# Shaping an antibody against a nematode ankyrin repeat protein

The target is an ankyrin repeat protein from Meloidogyne incognita, possibly a single domain: MDIFMASSIGNYALVEEYILNNNELVNYKNKKGWTPIMYSAQSGNMDVCKLLLDNGANPELTNDVGKNANDLAVYWGHPPFN

The starting antibody Fv, numbered sequentially along each chain: VH: QVQLKESGPGLVAPSQSLSITCTVSGFSLTLRSVNWVRQPPGKGLEWLGMILSAGKTNYNSALKSRLSISKDNSKSQVFLKMNSLHTDDTARYYCARLRRRKKPYWGQGTTLTVSS VL: DIQMTQSPASLSASVGETVTITCRASGNIKNNLAWYQQKQGKSPQLLVYYAKKLEDGVPSRFSGSGSGTQYSLKINSLQPEDFGSYYCQHLYTPHFTFGGGTKLEIK

This is the structural model for those sequences.
Amino acid sequence: MDIFMASSIGNYALVEEYILNNNELVNYKNKKGWTPIMYSAQSGNMDVCKLLLDNGANPELTNDVGKNANDLAVYWGHPPFN
Amino acid sequence: QVQLKESGPGLVAPSQSLSITCTVSGFSLTLRSVNWVRQPPGKGLEWLGMILSAGKTNYNSALKSRLSISKDNSKSQVFLKMNSLHTDDTARYYCARLRRRKKPYWGQGTTLTVSS
Amino acid sequence: DIQMTQSPASLSASVGETVTITCRASGNIKNNLAWYQQKQGKSPQLLVYYAKKLEDGVPSRFSGSGSGTQYSLKINSLQPEDFGSYYCQHLYTPHFTFGGGTKLEIK
């Protein structure tokens, strides 16, 4: 389990623990250029999105196909956030 | 709208135990962590520990053997317990919601005096 | 644990002067640093977060600077309401330790 998977499935407690122990993870990009908040936005896990934002997530970062967290939320049928 | 309020015994004898309750409103303890901080009279602030949303705790290393933090999510309450009190434990005790990138929320604090 | 060394412990200054308070961390805290003002009998109030970002409603005469292990709070053109105590705190990893404080007094 990593922060990307925890964000995708909405495991709030695990995301909280990851970023408590290493806040640099909050904007870390994987090989596809995805950040944790992109995954939580895609899956509609808005409490996790808010947690990540409160800890410094930048929702304007884009993945390797040019999509940011709000783009992913809207594409998958979730309300935009900020 | 976010509020934290401490309540405790005020005066406790040495060697006894302390229990302070933090009652929170405006947020859920299932989604936010809570920190404990104290301040001895005329001295600086000291971080005591925290409880995470799922109940995991972190404690100040120097005090860990005497501290216990727990909570009741349904009552919106966080509990600080400290054993084997010394007069040096006399302080104002705060609960707080500390955030790296946003406004923290502090309670007004409650004073504990440890005296025979 | 990362320790915060704050200096000076006390400072006397006149209204209109500029003062600087410093905090040194025993390890890199990567700008995870807050500055608080505390008036006697009150809870601490945030001035600056993430080392340099001014909290809403805080006058622009306050500014934070620094990186890595060394950070500063500058107060330009002191006003009567600026006297009180100041603390830094790191929020990098637990423990979230505070500096020892600076008492700012009117000269």
């Amino acid at each position: 389990m990593d922060i990307f998977m925890a964000s995708s499935i909405g495991n709030y407690a695990l995301v909280e623990e990851y970023i408590l122990n290493n806040n640099e993870l909050v904007n870390y990009k994987n090989k596809k250029g995805w950040t944790p908040i992109m995954y939580s936005a895609q899956s509609g896990n808005m409490d996790v999105c808010k947690l990540l934002l409160d800890n410094g997530a930048n929702p304007e970062l884009t993945n390797d196909v040019g999509k940011n967290a709000n783009d992913l939320a809207v594409y998958w049928g979730h309300p935009p956030f900020n | 709208q976010v509020q934290l309020k401490e309540s405790g015994p005020g005066l406790v004898a040495p060697s006894q135990s302390l229990s302070i309750t933090c009652t929170v409103s405006g947020f859920s303890l299932t989604l936010r962590s809570v920190n404990w901080v104290r301040q001895p009279p005329g001295k600086g602030l000291e971080w005591l520990g925290m409880i995470l949303s799922a109940g995991k705790t972190n404690y100040n290393s120097a005090l860990k053997s005497r501290l216990s933090i727990s909570k009741d999510n349904s009552k919106s309450q966080v509990f600080l317990k400290m054993n084997s009190l010394h007069t040096d434990d006399t302080a104002r005790y705060y609960c707080a919601r500390l955030r790296r990138r946003k406004k923290p929320y502090w309670g007004q604090g409650t004073t504990l005096t440890v005296s025979s | 644990d990362i320790q915060m060394t704050q200096s000076p412990a006390s400072l006397s200054a006149s209204v209109g002067e500029t003062v600087t308070i410093t905090c040194r961390a025993s390890g890199n805290i990567k700008n995870n640093l807050a500055w608080y003002q505390q008036k006697q009998g009150k809870s601490p109030q945030l001035l600056v977060y993430y080392a340099k970002k001014l909290e809403d409603g805080v006058p622009s005469r306050f500014s934070g600077s620094g990186s890595g292990t060394q950070y500063s709070l500058k107060i330009n053109s002191l006003q009567p309401e600026d006297f009180g105590s100041y603390y830094c705190q790191h929020l990098y990893t637990p423990h979230f330790t505070f500096g020892g404080g600076t008492k700012l007094e009117i000269k």

All structures and binding changes here are computational predictions, not experimental observations.

## The edges of the interface

The first mutant combines H:Leu31Phe, L:Asn32Leu and L:Thr93Ser (H: and L: mark the heavy and light chains; target residues have no prefix). H:Leu31 rests against Tyr12 and Asp47, L:Asn32 grazes Asn23, and L:Thr93 sits against Asn21.

The way I see it, the trio is a non-event for predicted binding, so the starting design remains the baseline, the best design so far. H:Phe31 keeps the old contacts and L:Leu32 settles against Asn23, but salt bridges to Asp54 disappear elsewhere. Gains and losses may cancel.

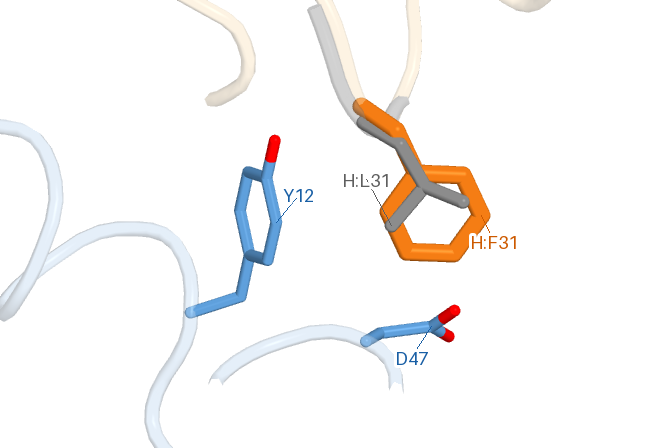
H:Leu31Phe beside Tyr12 and Asp47, with the old side chain gray, the new one orange and target residues blue. Here and below, any dashes link polar atoms that lie close in one sampled model; the text counts only contacts that most of the models share.

## The heavy-chain loops and their neighbors

Next come H:Leu52Phe, H:Arg97Phe and H:Arg100Asn. In CDR-H2, H:Leu52 lies against Glu16 and Leu20. In CDR-H3, H:Arg97 forms a salt bridge with Asp54, while H:Arg100 touches Asn23 and hydrogen-bonds to Asn55 and the backbone of Ile19 and Leu20.

All told, this mutant is predicted to bind far more weakly. It has no reliable pose to inspect, though removing two arginines from an acidic surface is plausibly costly.

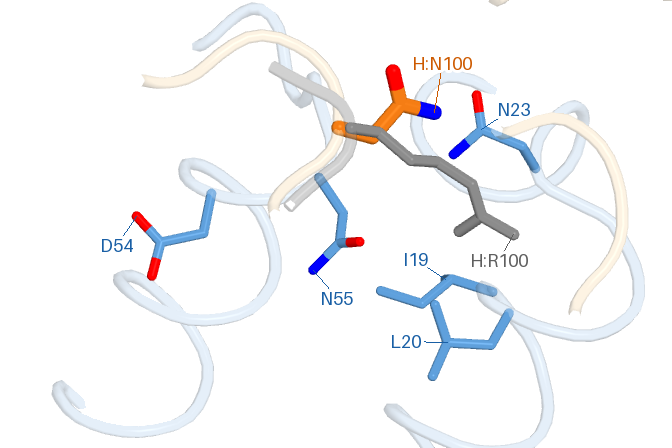
H:Arg100Asn with Ile19, Leu20, Asn23, Asp54 and Asn55.

H:Leu31Ile, H:Arg100Pro and L:Tyr92Trp change the leucine beside Tyr12, the same hydrogen-bonding arginine, and a CDR-L3 tyrosine that skims Leu20 and Glu24.

It seems that this set, placed in the baseline, is highly unfavorable to modelled binding. No trustworthy complex emerges. Proline cannot donate arginine's hydrogen bonds and constrains the loop, although the other substitutions may contribute.

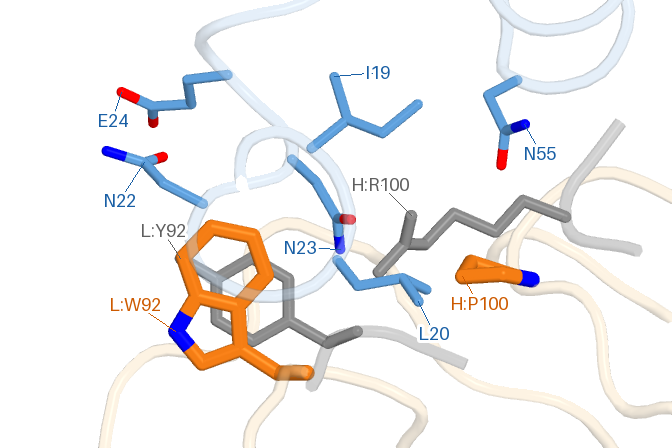
H:Arg100Pro and L:Tyr92Trp with Ile19, Leu20, Asn23, Glu24 and Asn55.

Another mutant carries H:Ser53Leu, H:Arg101Lys and L:Tyr92Phe. H:Ser53 touches Tyr12 and hydrogen-bonds to Glu16 through both backbone and side chain. H:Arg101 lies against Asn55 and Gly56, while L:Tyr92 makes only glancing contact.

Here's the takeaway for these three: predicted binding deteriorates sharply, and the antibody's placement becomes uncertain. One possible cause is that leucine replaces the hydroxyl serving Glu16 with nonpolar bulk.

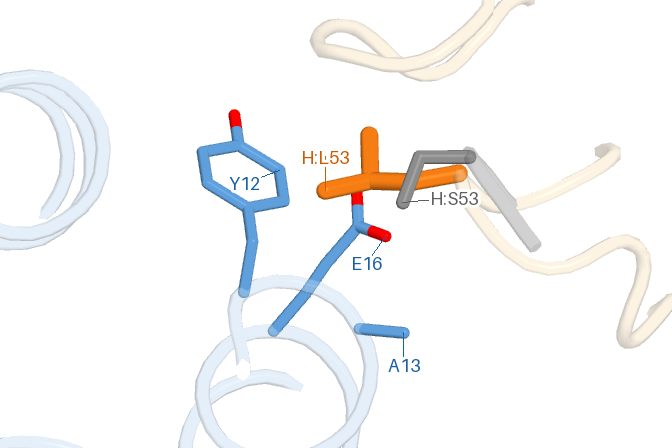
H:Ser53Leu overlaid on the baseline pose, near Tyr12, Ala13 and Glu16.

H:Arg100Thr changes only the arginine that reaches Ile19, Leu20, Asn23 and Asn55.

For this mutant, computed binding deteriorates severely, with no dependable pose. This time the effect belongs to one position. Threonine is probably too short to link the target's backbone to Asn55, and losing that link could also account for the earlier asparagine and proline mutants.

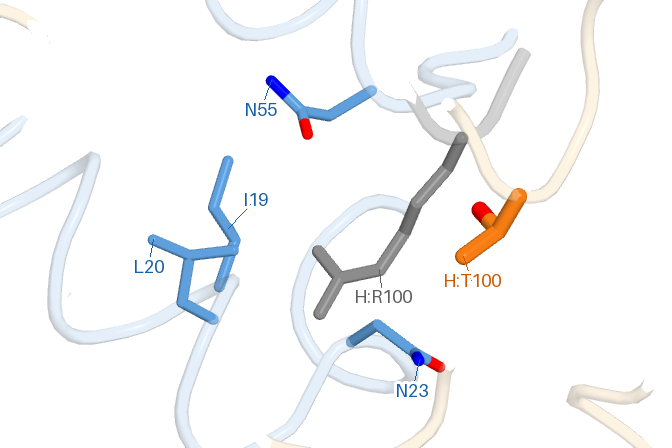
H:Arg100Thr with Ile19, Leu20, Asn23 and Asn55.

Next door, H:Arg101Asn replaces the arginine lying against Asn55 and Gly56.

The way I see it, this is a non-event for predicted binding, and it is not kept. The asparagine still touches Gly56, and its backbone hydrogen-bonds to the backbone of Asp54. Positive charge appears dispensable here.

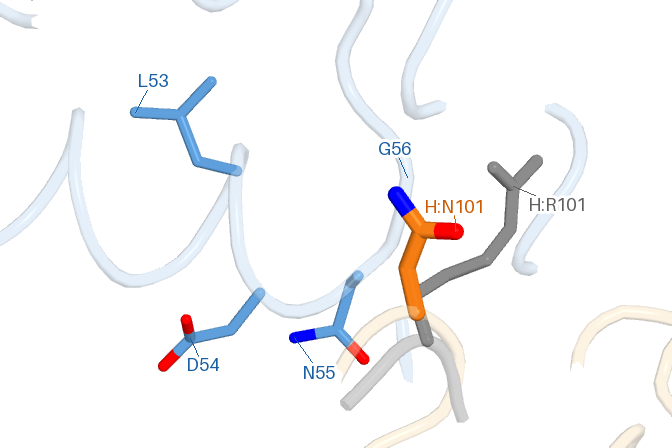
H:Arg101Asn with Leu53, Asp54, Asn55 and Gly56.

In CDR-H1, H:Ser33Ala removes the hydroxyl from a residue that only brushes Glu16.

All told, the mutant is expected to bind about as well as the baseline, which stays in place. Alanine brushes Glu16 too, suggesting that the hydroxyl contributes little.

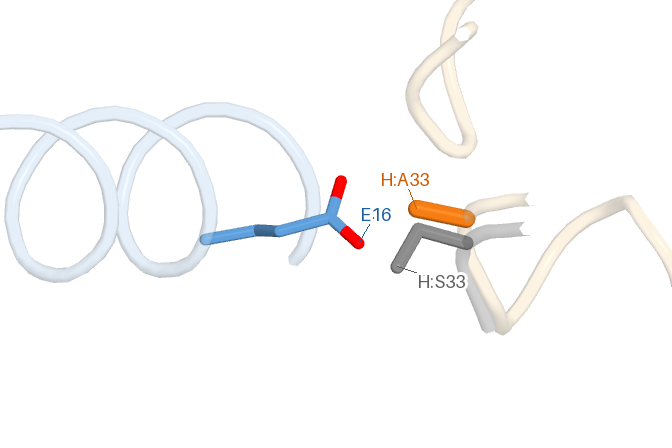
H:Ser33Ala beside Glu16.

## Around Leu20

H:Leu52Lys, L:Tyr92Asp and L:Pro94Leu all border Leu20. H:Leu52 and L:Pro94 rest on it, while L:Tyr92 just reaches it and Glu24.

It seems that this combination is very unfavorable to predicted binding. Without a credible pose the reason is conjecture, but it brings charges near a hydrophobic side chain, and the aspartate may repel Glu24.

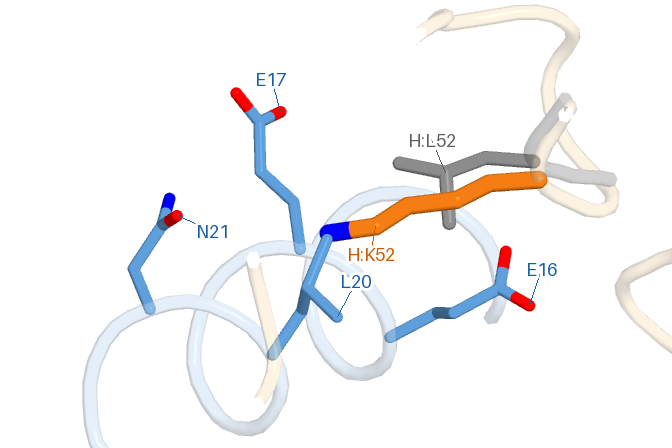
H:Leu52Lys overlaid on the baseline pose, near Glu16, Glu17, Leu20 and Asn21.

H:Leu52Met, L:Tyr92Leu and L:Pro94Val replace the same three neighbors of Leu20.

Here's the takeaway for this set: modelled binding improves, and it becomes the baseline. H:Met52 and L:Val94 both contact Leu20. New backbone-to-backbone hydrogen bonds join L:Leu92 to Asn23 and L:Val94 to Leu20, although L:Lys30 loses its salt bridge to Glu24. Unlike proline, valine has a backbone NH to donate. So does the previous mutant's leucine, however, so the benefit probably depends on the surrounding side chains fitting too.

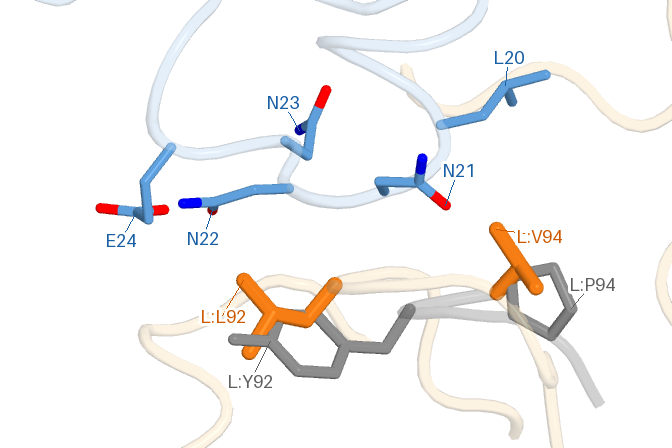
L:Tyr92Leu and L:Pro94Val along the target from Leu20 to Glu24.

## Asp47, Lys50 and Asp54

H:Leu31Arg, H:Arg101Asn and H:Lys102Ser go into this new baseline. Here H:Leu31 contacts Tyr12 and Asp47, H:Arg101 touches Gly56, and H:Lys102 has no consistent partner.

For this mutant, binding to the target is predicted to improve, and all three substitutions carry forward. H:Arg31 keeps the Tyr12 contacts and adds a salt bridge to Asp47. H:Asn101 hydrogen-bonds to the backbone of Leu53 and Asp54, while H:Ser102 grazes Asp54. Elsewhere, L:Lys30 regains its salt bridge and H:Arg97 loses its own. Since H:Arg101Asn alone is neutral in the starting design, the Asp47 pairing is an attractive explanation, but it is not tested separately.

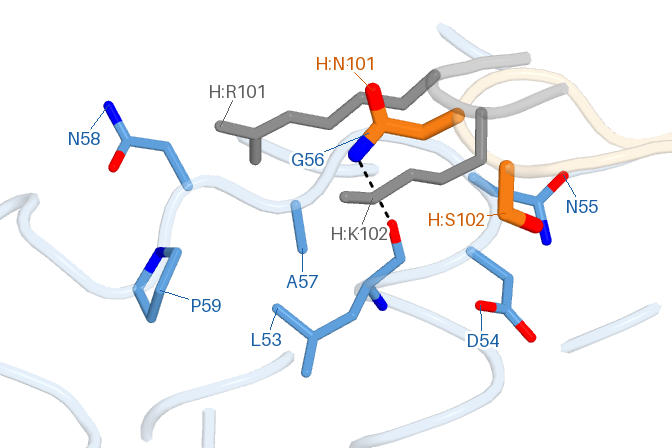
H:Arg101Asn and H:Lys102Ser along the target from Leu53 to Pro59.

H:Arg99Ile replaces a CDR-H3 arginine that forms a salt bridge with Asp54 and sits close to the positively charged Lys50.

The way I see it, this is a gain for computed binding, and it joins the baseline. Isoleucine stays against Asp54, and L:Tyr50 now reaches Gly56. Relieving repulsion from Lys50 plausibly outweighs the lost salt bridge, a reminder to judge a charge by all its neighbors.

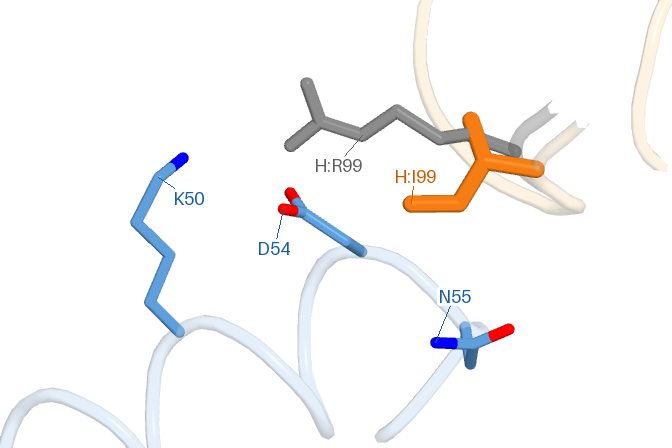
H:Arg99Ile with Lys50, Asp54 and Asn55.

## From Leu20 across to Gly56

The next mutant combines H:Met52Ser, H:Ile99Arg and L:Phe96Ile. H:Met52 lies against Glu17 and Leu20, H:Ile99 meets Asp54, and L:Phe96 lightly touches Leu20.

All told, it is predicted to bind far more weakly, and no convincing pose is found. Serine probably leaves Leu20 less covered, while the returning arginine may restore the repulsion from Lys50.

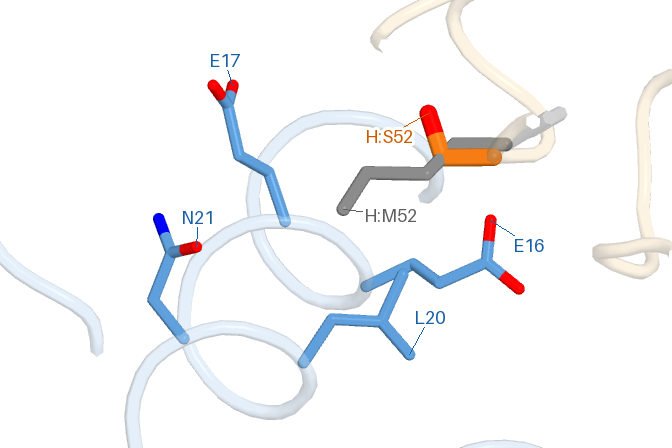
H:Met52Ser with Glu16, Glu17, Leu20 and Asn21.

Now take H:Asn101Asp, L:Tyr50Phe and L:Thr93His. H:Asn101 bonds to the backbone of Leu53 and Asp54, L:Tyr50 in CDR-L2 touches Gly56, and L:Thr93 meets Asn21 and Asn22.

It seems that these substitutions, placed in the baseline, are unfavorable to modelled binding. L:Phe50 contacts Asn55 and Gly56, and L:His93 keeps Asn21, but H:Asp101 loses the Leu53 bond and H:Arg100 loses its bond to Leu20. Aspartate's charged side chain cannot donate a hydrogen bond to a backbone carbonyl and may repel Asp54, which could explain part of the decline.

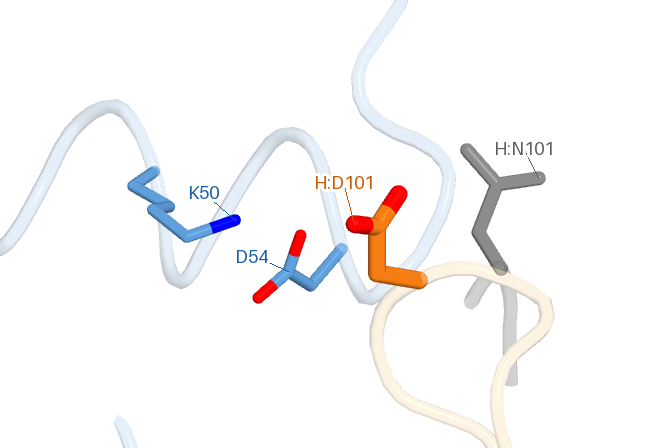
H:Asn101Asp near Lys50 and Asp54, with the baseline overlaid on the mutant's pose.

H:Asn101Asp appears again, with H:Met52Leu and L:Thr93Ser. The asparagine follows the target from Leu53 to Gly56, the methionine covers Glu17 and Leu20, and the threonine touches Asn21 and Asn22.

Here's the takeaway for this version: expected binding deteriorates steeply, leaving no reliable pose. The aspartate is again a suspect, but the contacts cannot explain why this loss is larger, particularly as H:Leu52 is tolerated in the starting design.

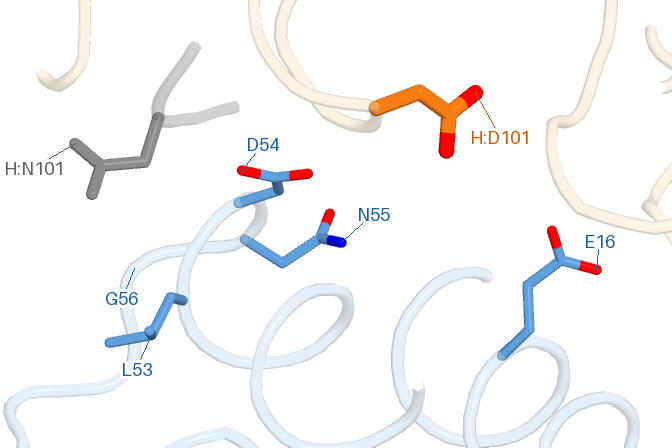
H:Asn101Asp overlaid on the baseline pose, with Glu16 and Leu53 through Gly56.

## CDR-H1 and the Tyr12 patch

H:Arg31Leu, H:Asn101Gly and H:Lys103Arg alter the arginine paired with Asp47, the asparagine bonded to Leu53, and a lysine with no lasting target contact.

For this mutant, binding probably deteriorates, according to the model. H:Leu31 retains Tyr12 but cannot form the salt bridge, H:Gly101 keeps only the backbone bond to Asp54, and H:Arg103 finds no partner. The first two substitutions are the likelier causes, though their shares cannot be separated.

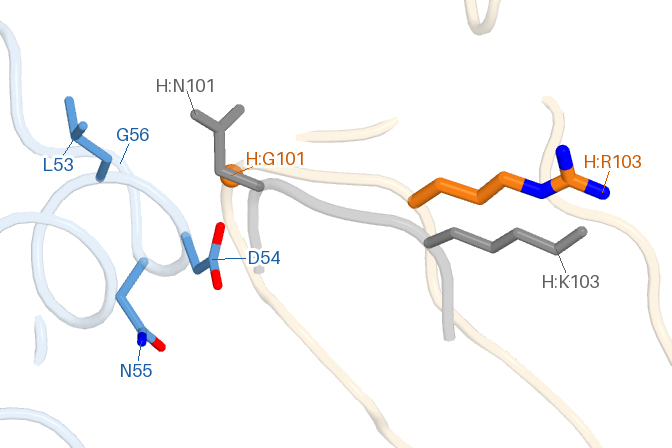
H:Asn101Gly and H:Lys103Arg with Leu53, Asp54, Asn55 and Gly56.

H:Arg31Asn, H:Ser33Asn and L:Thr93Gly change the arginine at Tyr12 and Asp47, a serine skimming Glu16 and Leu20, and the threonine against Asn21 and Asn22.

The way I see it, this is a large loss for predicted binding, with the complex left unresolved. H:Asn31 cannot make a salt bridge, H:Asn33 may crowd its surroundings, and glycine offers no side chain for contact. Any of these could contribute.

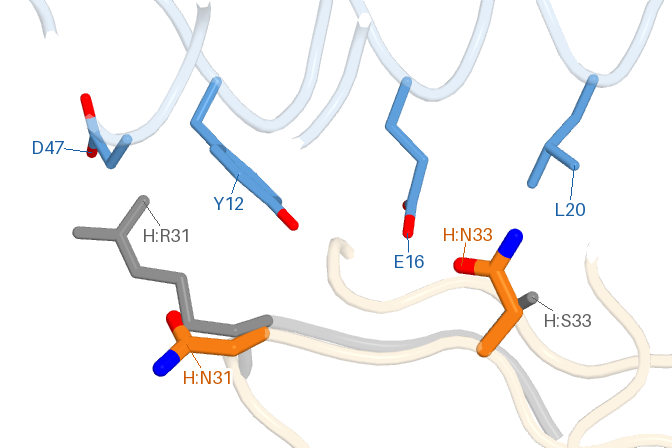
H:Arg31Asn and H:Ser33Asn overlaid on the baseline pose, near Tyr12, Glu16, Leu20 and Asp47.

## The whole interface

The best design is the baseline reached with H:Arg99Ile, which also carries H:Leu31Arg, H:Leu52Met, H:Arg101Asn, H:Lys102Ser, L:Tyr92Leu and L:Pro94Val. It is predicted to bind far better than the start, with a confidently modelled interface.

Its sequence is: VH: QVQLKESGPGLVAPSQSLSITCTVSGFSLTRRSVNWVRQPPGKGLEWLGMIMSAGKTNYNSALKSRLSISKDNSKSQVFLKMNSLHTDDTARYYCARLIRNSKPYWGQGTTLTVSS VL: DIQMTQSPASLSASVGETVTITCRASGNIKNNLAWYQQKQGKSPQLLVYYAKKLEDGVPSRFSGSGSGTQYSLKINSLQPEDFGSYYCQHLLTVHFTFGGGTKLEIK

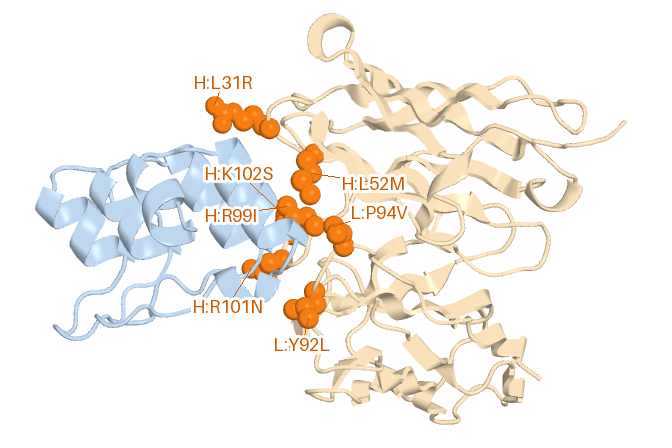
The final complex, with the target pale blue, the antibody pale orange and side chains that differ from the start as orange spheres.

The predictions favor a binder that keeps H:Arg100, whose long side chain links the backbone of Ile19 and Leu20 to Asn23 and Asn55. Around it, the favored design matches acidic residues with positive ones: H:Arg31 with Asp47, H:Arg32 with Asp54, H:Lys56 with Glu17 and L:Lys30 with Glu24. Yet more charge is not always better, since uncharged H:Ile99 outperforms an arginine that sits near Lys50.

Other preferences rest on combined substitutions and are less certain. The model favors moderately sized nonpolar residues around Leu20 and Asn23 (H:Met52, L:Leu92 and L:Val94), with the CDR-L3 backbone free to hydrogen-bond. It also favors compact hydrogen-bond donors, H:Ser53 for Glu16 and H:Asn101 for the Leu53 backbone. It argues against replacing H:Arg100 and, more tentatively, against bulk in place of H:Ser53, new charges around Leu20, or an aspartate facing Asp54.